# Designing an antibody against a Gemmatimonadales coiled coil domain-containing protein

Target: MDEEHRKAYQDRFKARIAEWEAKLEGLSARARRAEADLRIKLQAEESELRKKLDDARARLKELQAASEDGWEDIRTGAEKMWGDLREAWDRTSRKAQGEDDPPTPGSNPGG

Starting Fv, with heavy (HC) and light (LC) chains each numbered sequentially: VH: QVQLVESGAEVKKPGSSVKVSCKASGGGFSFNAYSWVRQAPGRGLEWMGRFIAIIDTTNYAQNFPGRVTITADKSTSTVYMELRSLTSDDTAVYYCARLRDDYTAEVWGQGTMVTVSS VL: AIRMTQSPSTLSASVGDRVTITCRASQTIFFSLAWYQQKPGKAPKLLIYDISKLYSGVPSRFSGSGSGTEFTLTISSLQPDDFATYYCQQSDYSDSWTFGQGTRLEIK

Backbone model:
């Protein structure tokens, strides 16, 4: 894999981190509006997801610093980490199964 | 167990608009993302856009500039797709799909046939 | 926008055959490449996600592989139930998704 391809991979990795950052901010906002029992569960899941996203940021730094020889091993470990993050998100979604968002305070649906 | 149920088939005149609904069951609507995908008779799948409920964000395919609007009603767990300025080329089955966290489509609606004819 | 091209467009094979369908991308896919099966009159079904991971409930005769710009779906021993059209799809670029044009698998 040449340097141009490694740079493109890093750019995609960085974009994926940004997408997850946005999703976690959305989760934080959703948790603050949830009933007490669900809020506690969602906040615990958010904490675990943020730890996994911190690991992703650390792996991006490793990719940026890696020699050509070490790159592939770091990439492989990062792919497992993405899988773990996705699984944790799925678990969080299942905990909210059967409960839709309450209407936003002050919103006026249909007038 | 998640199901997606779409609104019924429609026949439309050129120049008009159509709005298809997609009701999700099974809960967790606000934690999921949804896409609209269409398929003209005998043709392949064409992505139209997606809605990401947790961040209330919509992304649209470049192929429908200004013609598609995707909205949602979280209180009824329903996603909508409106396609404007219809032509006969818009005759297709319109699918909604619920997306995995990697944005692949794991659950599909039954499809809504939209026929555009004079 | 990323173009996805499948080959062949139509494939005829017998029950028990090993079948391979190819998907080529106009740009490198690093993370998310999926395969779907669609039967006439039905919605598509997810088979493979993340290039090579088998979706829950999908028979183990299906497998995915590939990297860079070239990806394959393999059916190791074709069954009568596998008559369908198959689509690849990239979701690596979250603001631009594209499907391949499809491969129609006919069973002799």
């Amino acid at each position: 894999m040449d340097e141009e391809h490694r740079k493109a991979y890093q750019d995609r990795f960085k974009a994926r981190i940004a997408e997850w950052e946005a999703k976690l901010e959305g989760l934080s906002a959703r948790a603050r509006r949830a009933e007490a029992d669900l809020r506690i569960k969602l906040q615990a899941e958010e904490s675990e997801l943020r730890k996994k996203l911190d690991d992703a940021r650390a792996r991006l730094k490793e990719l940026q610093a890696a020699s050509e020889d070490g790159w592939e091993d770091i990439r492989t470990g990062a792919e497992k980490m993405w899988g773990d993050l996705r699984e944790a998100w799925d678990r969080t979604s299942r905990k909210a199964q059967g409960e839709d968002d309450p209407p936003t305070p002050g919103s006026n649906p249909g007038g | 167990q998640v199901q997606l149920v779409e609104s019924g088939a429609e026949v439309k005149k050129p120049g008009s608009s159509v709005k298809v609904s997609c009701k999700a069951s099974g809960g967790g609507f606000s934690f999921n993302a949804y896409s609209w995908v269409r398929q003209a008779p005998g043709r392949g799948l064409e992505w139209m856009g997606r809605f990401i409920a947790i961040i209330d964000t919509t992304n649209y395919a470049q192929n429908f500039p200004g013609r598609v609007t995707i909205t949602a009603d979280k209180s009824t767990s329903t996603v909508y797709m409106e396609l404007r300025s219809l032509t006969s080329d818009d005759t297709a089955v319109y699918y909604c799909a619920r997306l995995r966290d990697d944005y692949t489509a794991e659950v599909w609606g039954q499809g809504t046939m939209v026929t555009v004819s004079s | 926008a990323i173009r996805m091209t499948q080959s062949p467009s139509t494939l005829s094979a017998s029950v028990g055959d090993r079948v391979t369908i190819t998907c080529r991308a106009s740009q490198t896919i690093f993370f998310s490449l999926a395969w779907y099966q669609q039967k006439p009159g039905k919605a598509p079904k997810l088979l493979i996600y993340d290039i090579s991971k088998l979706y829950s409930g999908v028979p183990s005769r299906f497998s995915g592989s590939g990297s860079g710009t070239e990806f394959t779906l393999t059916i190791s021993s074709l069954q009568p139930d596998d008559f369908a059209t198959y689509y690849c799809q990239q979701s690596d670029y979250s603001d631009s998704w594209t499907f391949g044009q499809g491969t129609r698998l006919e069973i002799k």

All structures and binding effects here are a model's predictions, not measurements.

## CDR-H1 and the surrounding loops

What does HC p.Gly27Asn/p.Asp101Trp do? HC Gly27 grazes target Gln97, and HC Asp101 forms a salt bridge with target Arg86. The pair is predicted to be neutral, so the parent sequence, the best design so far, stays. The asparagine meets target Gln97 and the tryptophan covers target Arg16, Trp20, Trp82 and Arg86, perhaps offsetting the lost bridge and backbone hydrogen bonds.

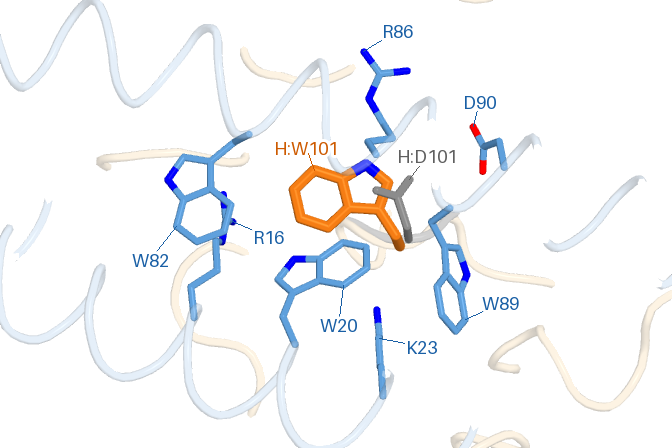
HC p.Asp101Trp near target Trp82 and Arg86, with the old side chain gray, the new orange and target residues blue. Dashes in these pictures mark polar contacts in a single prediction; only those that persist from model to model count as bonds in the text.

How does HC p.Ser30His / LC p.Phe31Val fare? The serine hydrogen-bonds to target Arg30 and Asp101, while the phenylalanine lies against target Tyr9, Arg12, Phe13, Arg16 and Glu79. This candidate is predicted to bind far worse. The antibody shifts, histidine makes only glancing contact and valine retains just target Glu79, so two anchors probably weaken together.

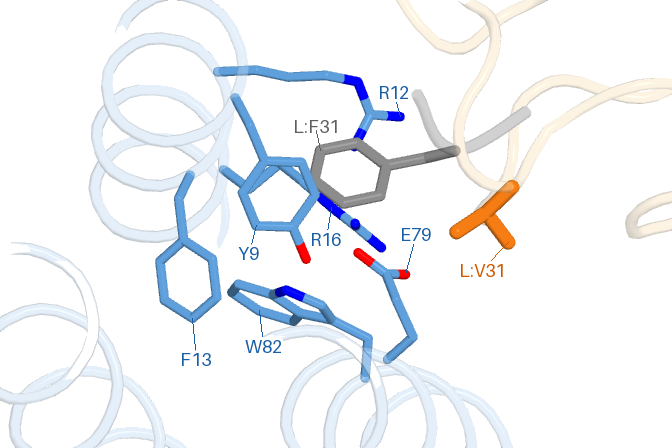
LC p.Phe31Val with target Tyr9, Phe13 and Glu79.

What about LC p.Phe31Leu/p.Ser94Val? The same phenylalanine changes, along with a serine hydrogen-bonded to target Glu19. The candidate underperforms in silico. Leucine also keeps only target Glu79, suggesting that this patch prefers a broad ring, and valine cannot replace the hydrogen bond.

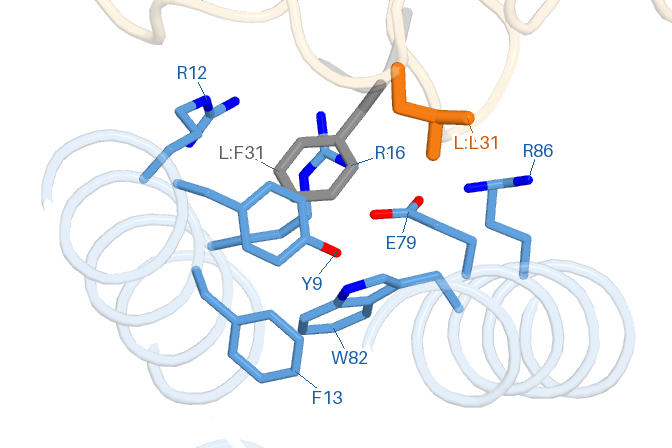
LC p.Phe31Leu with target Tyr9, Phe13 and Glu79.

What follows from HC p.Phe31His / LC p.Asp92Asn? HC Phe31 nestles among target Leu27, Arg30, Leu42, Trp89, Thr92, Ser93 and Ala96, and the LC Asp92 backbone bonds to target Arg12. The pair is predicted to be strongly deleterious. No reliable complex emerges, though polar histidine plausibly suits this largely hydrophobic pocket poorly.

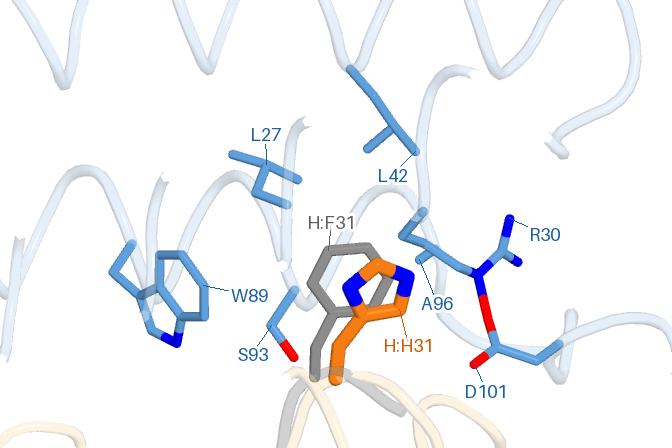
HC p.Phe31His overlaid on the parent's pose, near target Leu27 and Trp89.

And HC p.Phe29Leu/p.Phe31Tyr? HC Phe29 brushes target Asp100, while HC Phe31 fills the pocket. The candidate is predicted to bind much worse. Its placement is uncertain; the pocket may not accommodate a hydroxyl, or leucine may unsettle the loop.

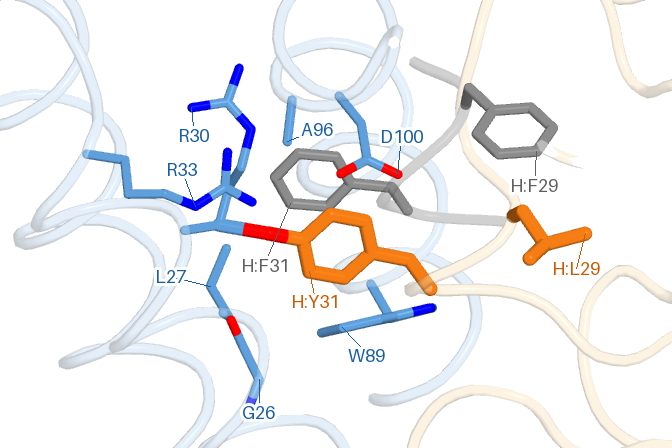
HC p.Phe29Leu/p.Phe31Tyr with target Leu27, Trp89 and Asp100.

## CDR-H3, CDR-H2 and their neighbours

What happens with HC p.Asp102Lys/p.Tyr103Phe? The aspartate contacts target Arg86, and the tyrosine skims target Glu19 and Lys23. The candidate underperforms in silico. Phenylalanine meets target Arg16, and lysine pairs with target Glu19 but also adjoins target Lys23, so positive charge may be unwelcome overall.

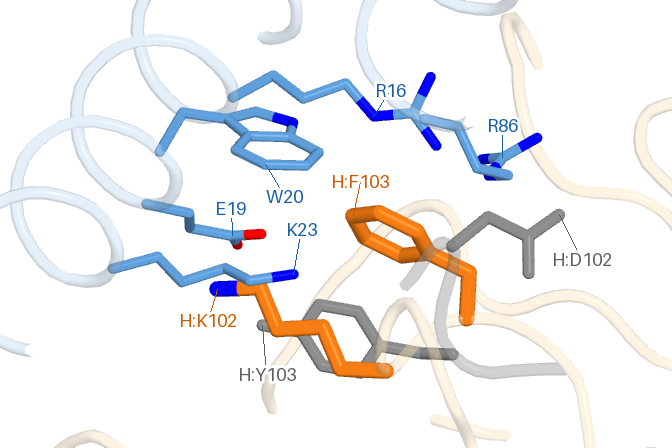
HC p.Asp102Lys/p.Tyr103Phe near target Glu19 and Lys23, with the old binder overlaid on the new pose.

How does LC p.Phe30Met/p.Tyr93Trp compare? Both original rings rest on target Arg12, and LC Phe30 also touches target Ala8 and Tyr9. These mutations are predicted to be deleterious. Methionine keeps the latter two contacts and tryptophan meets target Arg16, but both leave target Arg12, possibly sacrificing attraction between aromatic rings and its positive charge.

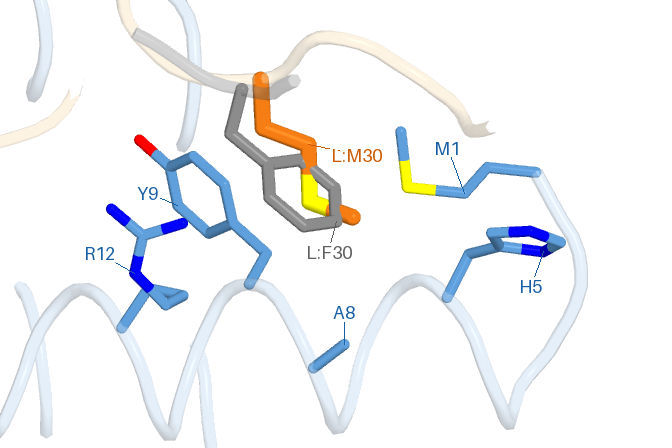
LC p.Phe30Met with target Ala8, Tyr9 and Arg12.

What does HC p.Gly28Val/p.Ile54Thr bring? The glycine lies lightly along target Ser93 and Ala96 to Asp100; the isoleucine contacts target Lys23, Gly26, Leu27 and Trp89. The candidate is predicted to bind far worse. With no dependable structure, loop crowding and lost hydrophobic packing both remain possible causes.

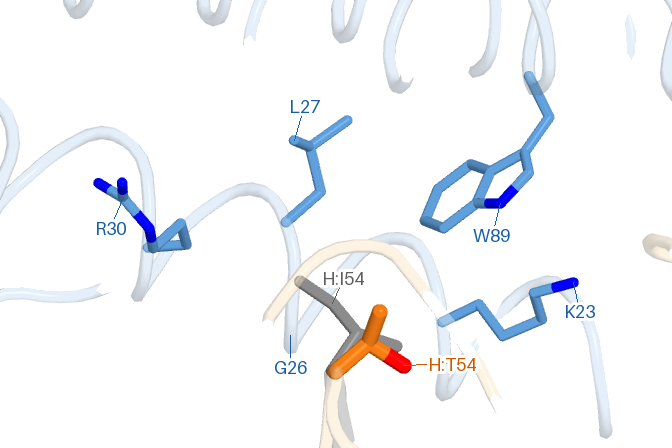
HC p.Ile54Thr overlaid on the parent's pose, near target Leu27 and Trp89.

## CDR-H1 along the target's tail

What is the effect of HC p.Gly27Arg/p.Ser30Pro? The glycine grazes target Gln97, and the serine bonds to target Arg30 and Asp101. The pair underperforms in silico. Arginine bonds to the target Gln97 backbone, but proline merely rests against target Arg30, and HC Phe31 loses its backbone bond to target Trp89. The lost bonds probably outweigh the gains.

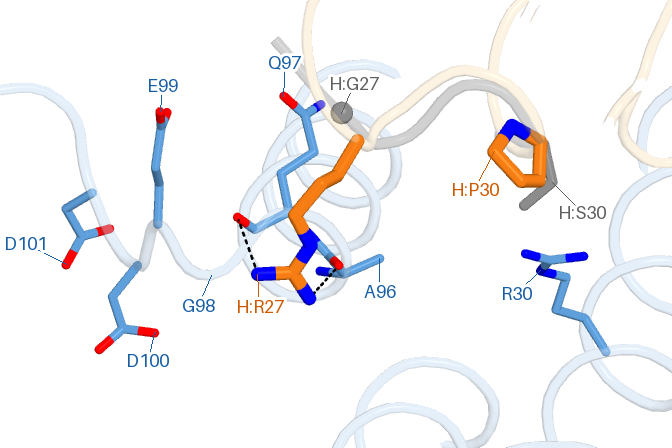
HC p.Gly27Arg/p.Ser30Pro with target Arg30, Gln97 and Asp101.

How about HC p.Ser30Lys/p.Asn32Ser? That hydrogen-bonding serine changes again, with an asparagine just reaching target Ser93. The candidate is predicted to bind worse. The antibody moves, the new serine finds no lasting partner, and lysine sits beside target Arg30, where like charges probably repel.

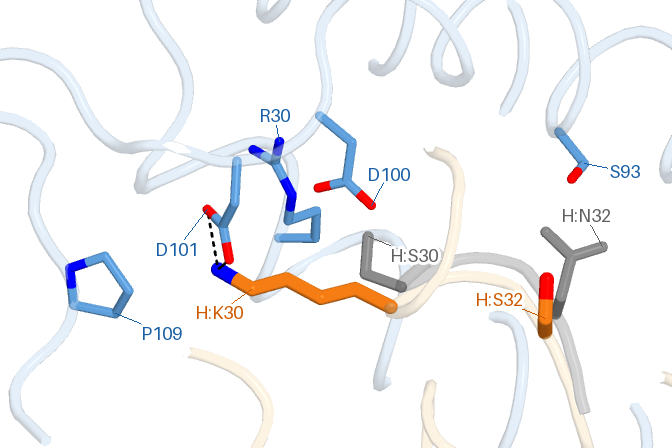
HC p.Ser30Lys/p.Asn32Ser with target Arg30, Ser93 and Asp100.

Where does HC p.Gly28Lys/p.Phe31Val lead? The glycine skirts the target's tail, and the phenylalanine occupies the pocket at target Trp89. The pair is predicted to be highly deleterious. The complex cannot be modelled reliably; valine may underfill the pocket, or the loop may need glycine's flexibility.

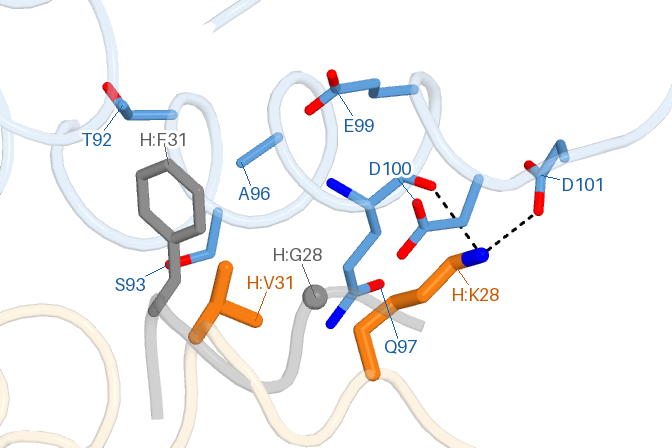
HC p.Gly28Lys/p.Phe31Val with target Ser93, Ala96 and Asp100.

## The light chain and the target's arginines

What comes of LC p.Asp50Met/p.Asp92Tyr? LC Asp50 forms a salt bridge with target Arg86, and LC Asp92 bonds through its backbone to target Arg12. The candidate underperforms badly in silico. Methionine meets target Glu79, and tyrosine contacts target Arg12 while LC Phe31 leaves it as the antibody shifts. Removing two negative charges near arginines is a likely cost.

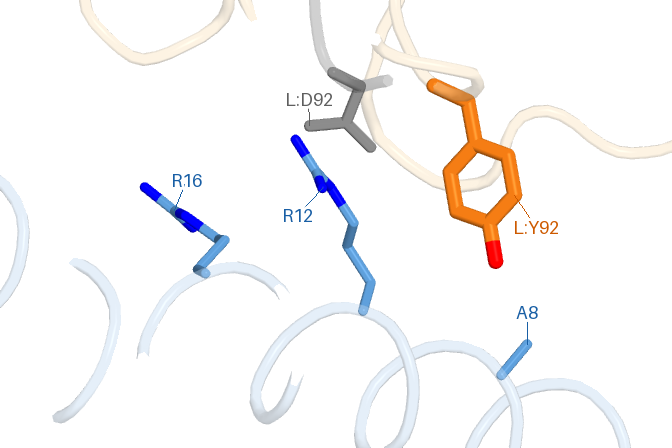
LC p.Asp92Tyr with target Ala8, Arg12 and Arg16.

And LC p.Phe31Arg/p.Asp50Tyr? The phenylalanine covers the patch around target Phe13, and the aspartate pairs with target Arg86. The candidate is predicted to bind worse. Tyrosine hydrogen-bonds to target Arg86, while arginine bridges to target Glu79 but approaches the like-charged target Arg86. These contacts apparently cannot replace the ring's packing and the original bridge.

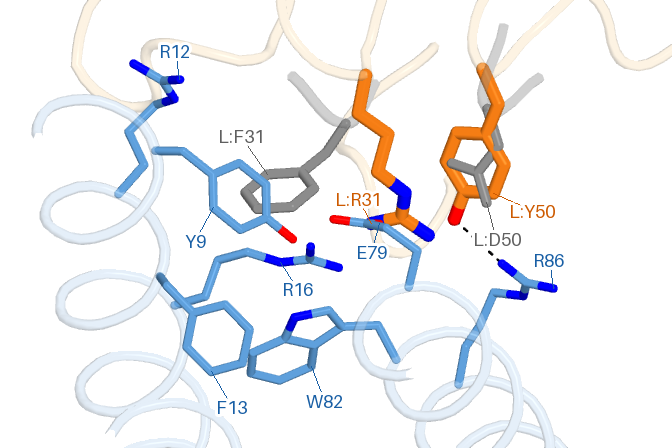
LC p.Phe31Arg/p.Asp50Tyr with target Phe13, Glu79 and Arg86.

## The rim of the interface

What does HC p.Phe29Trp/p.Asn32Gln change? The original residues only brush target Asp100 and Ser93, respectively. The candidate outperforms in silico and becomes the parent sequence. Tryptophan lies against target Asp100, glutamine hydrogen-bonds to target Ser93, and HC Ser30 gains bonds to target Asp100. Greater reach probably helps, although some peripheral contacts disappear.

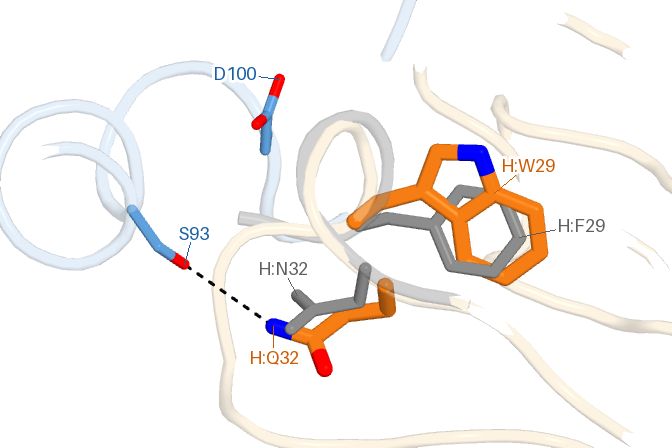
HC p.Phe29Trp/p.Asn32Gln with target Ser93 and Asp100.

How does HC p.Gly27Asn/p.Trp29Lys fare? The glycine backbone now bonds to target Asp101, and the tryptophan rests on target Asp100. The candidate is predicted to bind far worse. It yields no trustworthy arrangement, but asparagine was tolerated in an earlier pair, making the lost ring the likelier cause.

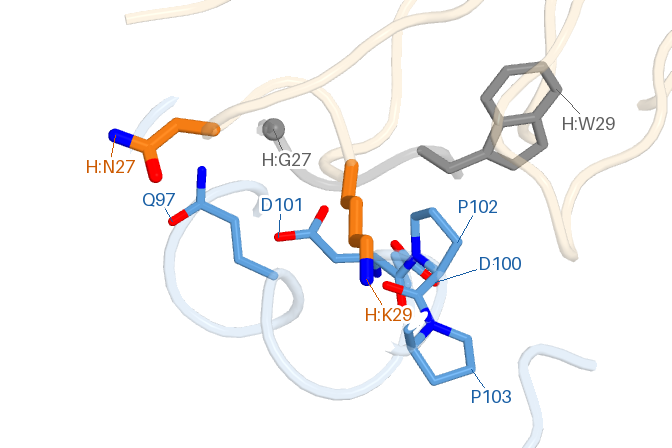
HC p.Gly27Asn/p.Trp29Lys overlaid on the parent's pose, near target Asp100 and Asp101.

What about LC p.Lys53Ile/p.Ser94Phe? The lysine has no consistent target partner, and the serine bonds to target Glu19. The pair is predicted to be beneficial and is carried forward. Isoleucine makes no lasting contact, and phenylalanine only skims target Arg12 and Glu19, so neither directly explains the gain. It may arise elsewhere, as HC Asp102 now bridges to target Lys23 and HC Tyr103 meets target Arg16.

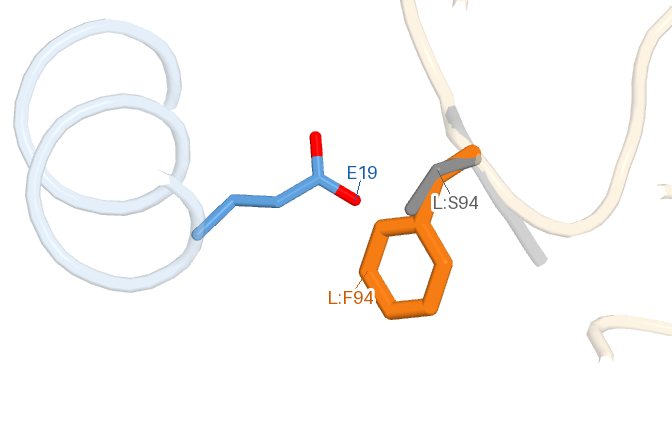
LC p.Ser94Phe with target Glu19.

What results from HC p.Gly27Lys/p.Arg100Tyr? The glycine lightly touches target Gln97 and Asp101, and the arginine sits near the like-charged target Arg86. The candidate is predicted to bind better, and both mutations are kept. Lysine forms a salt bridge with target Asp90 and backbone bonds to target Ser93 and Asp101, while tyrosine lies against and hydrogen-bonds to target Arg86. Added attraction and relieved repulsion may both contribute.

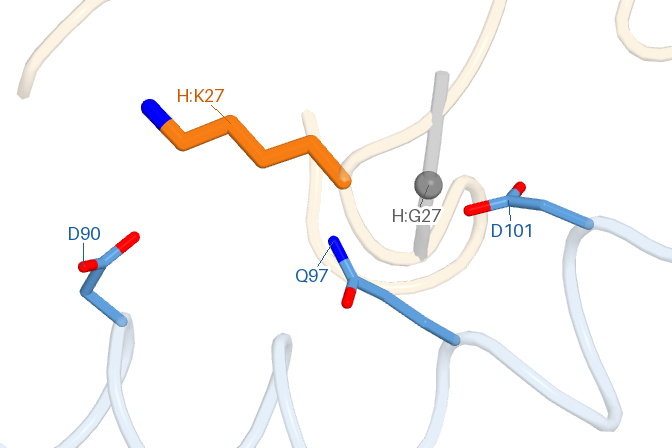
HC p.Gly27Lys with target Asp90, Gln97 and Asp101.

## The whole interface

The best design combines HC p.Gly27Lys/p.Phe29Trp/p.Asn32Gln/p.Arg100Tyr with LC p.Lys53Ile/p.Ser94Phe. It is predicted to bind far better than the start, through a confidently modelled interface.

Final sequence: VH: QVQLVESGAEVKKPGSSVKVSCKASGKGWSFQAYSWVRQAPGRGLEWMGRFIAIIDTTNYAQNFPGRVTITADKSTSTVYMELRSLTSDDTAVYYCARLYDDYTAEVWGQGTMVTVSS VL: AIRMTQSPSTLSASVGDRVTITCRASQTIFFSLAWYQQKPGKAPKLLIYDISILYSGVPSRFSGSGSGTEFTLTISSLQPDDFATYYCQQSDYFDSWTFGQGTRLEIK

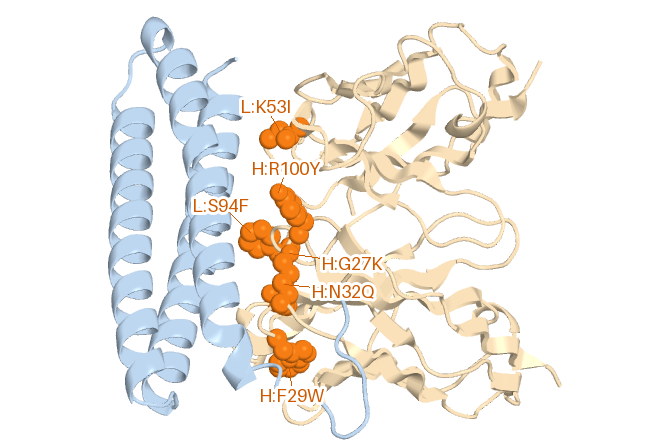
The final complex, with the target pale blue, the binder pale orange and changed side chains as orange spheres.

Since mutations came in pairs, individual preferences are inferences. The predictions favor hydrophobic anchors at HC Phe31 and Ile54, against target Leu27 and Trp89. They also favor aromatic rings at LC Phe30, Phe31 and Tyr93 around target Arg12, with LC Phe94 beside target Ala15 and Arg16.

In CDR-H1, they favor HC Lys27 reaching target Asp90, a flexible Gly28, a large Trp29, a small hydrogen-bonding Ser30 and Gln32 reaching target Ser93. Near target Arg86 and Lys23, they favor acidic or hydrogen-bonding partners such as HC Tyr100 and Asp102, with LC Asp50 and Asp92 retained.

The predictions argue against replacing either chain's Phe31, even with another ring in HC, and against placing positive charge beside target Lys23, Arg30 or Arg86.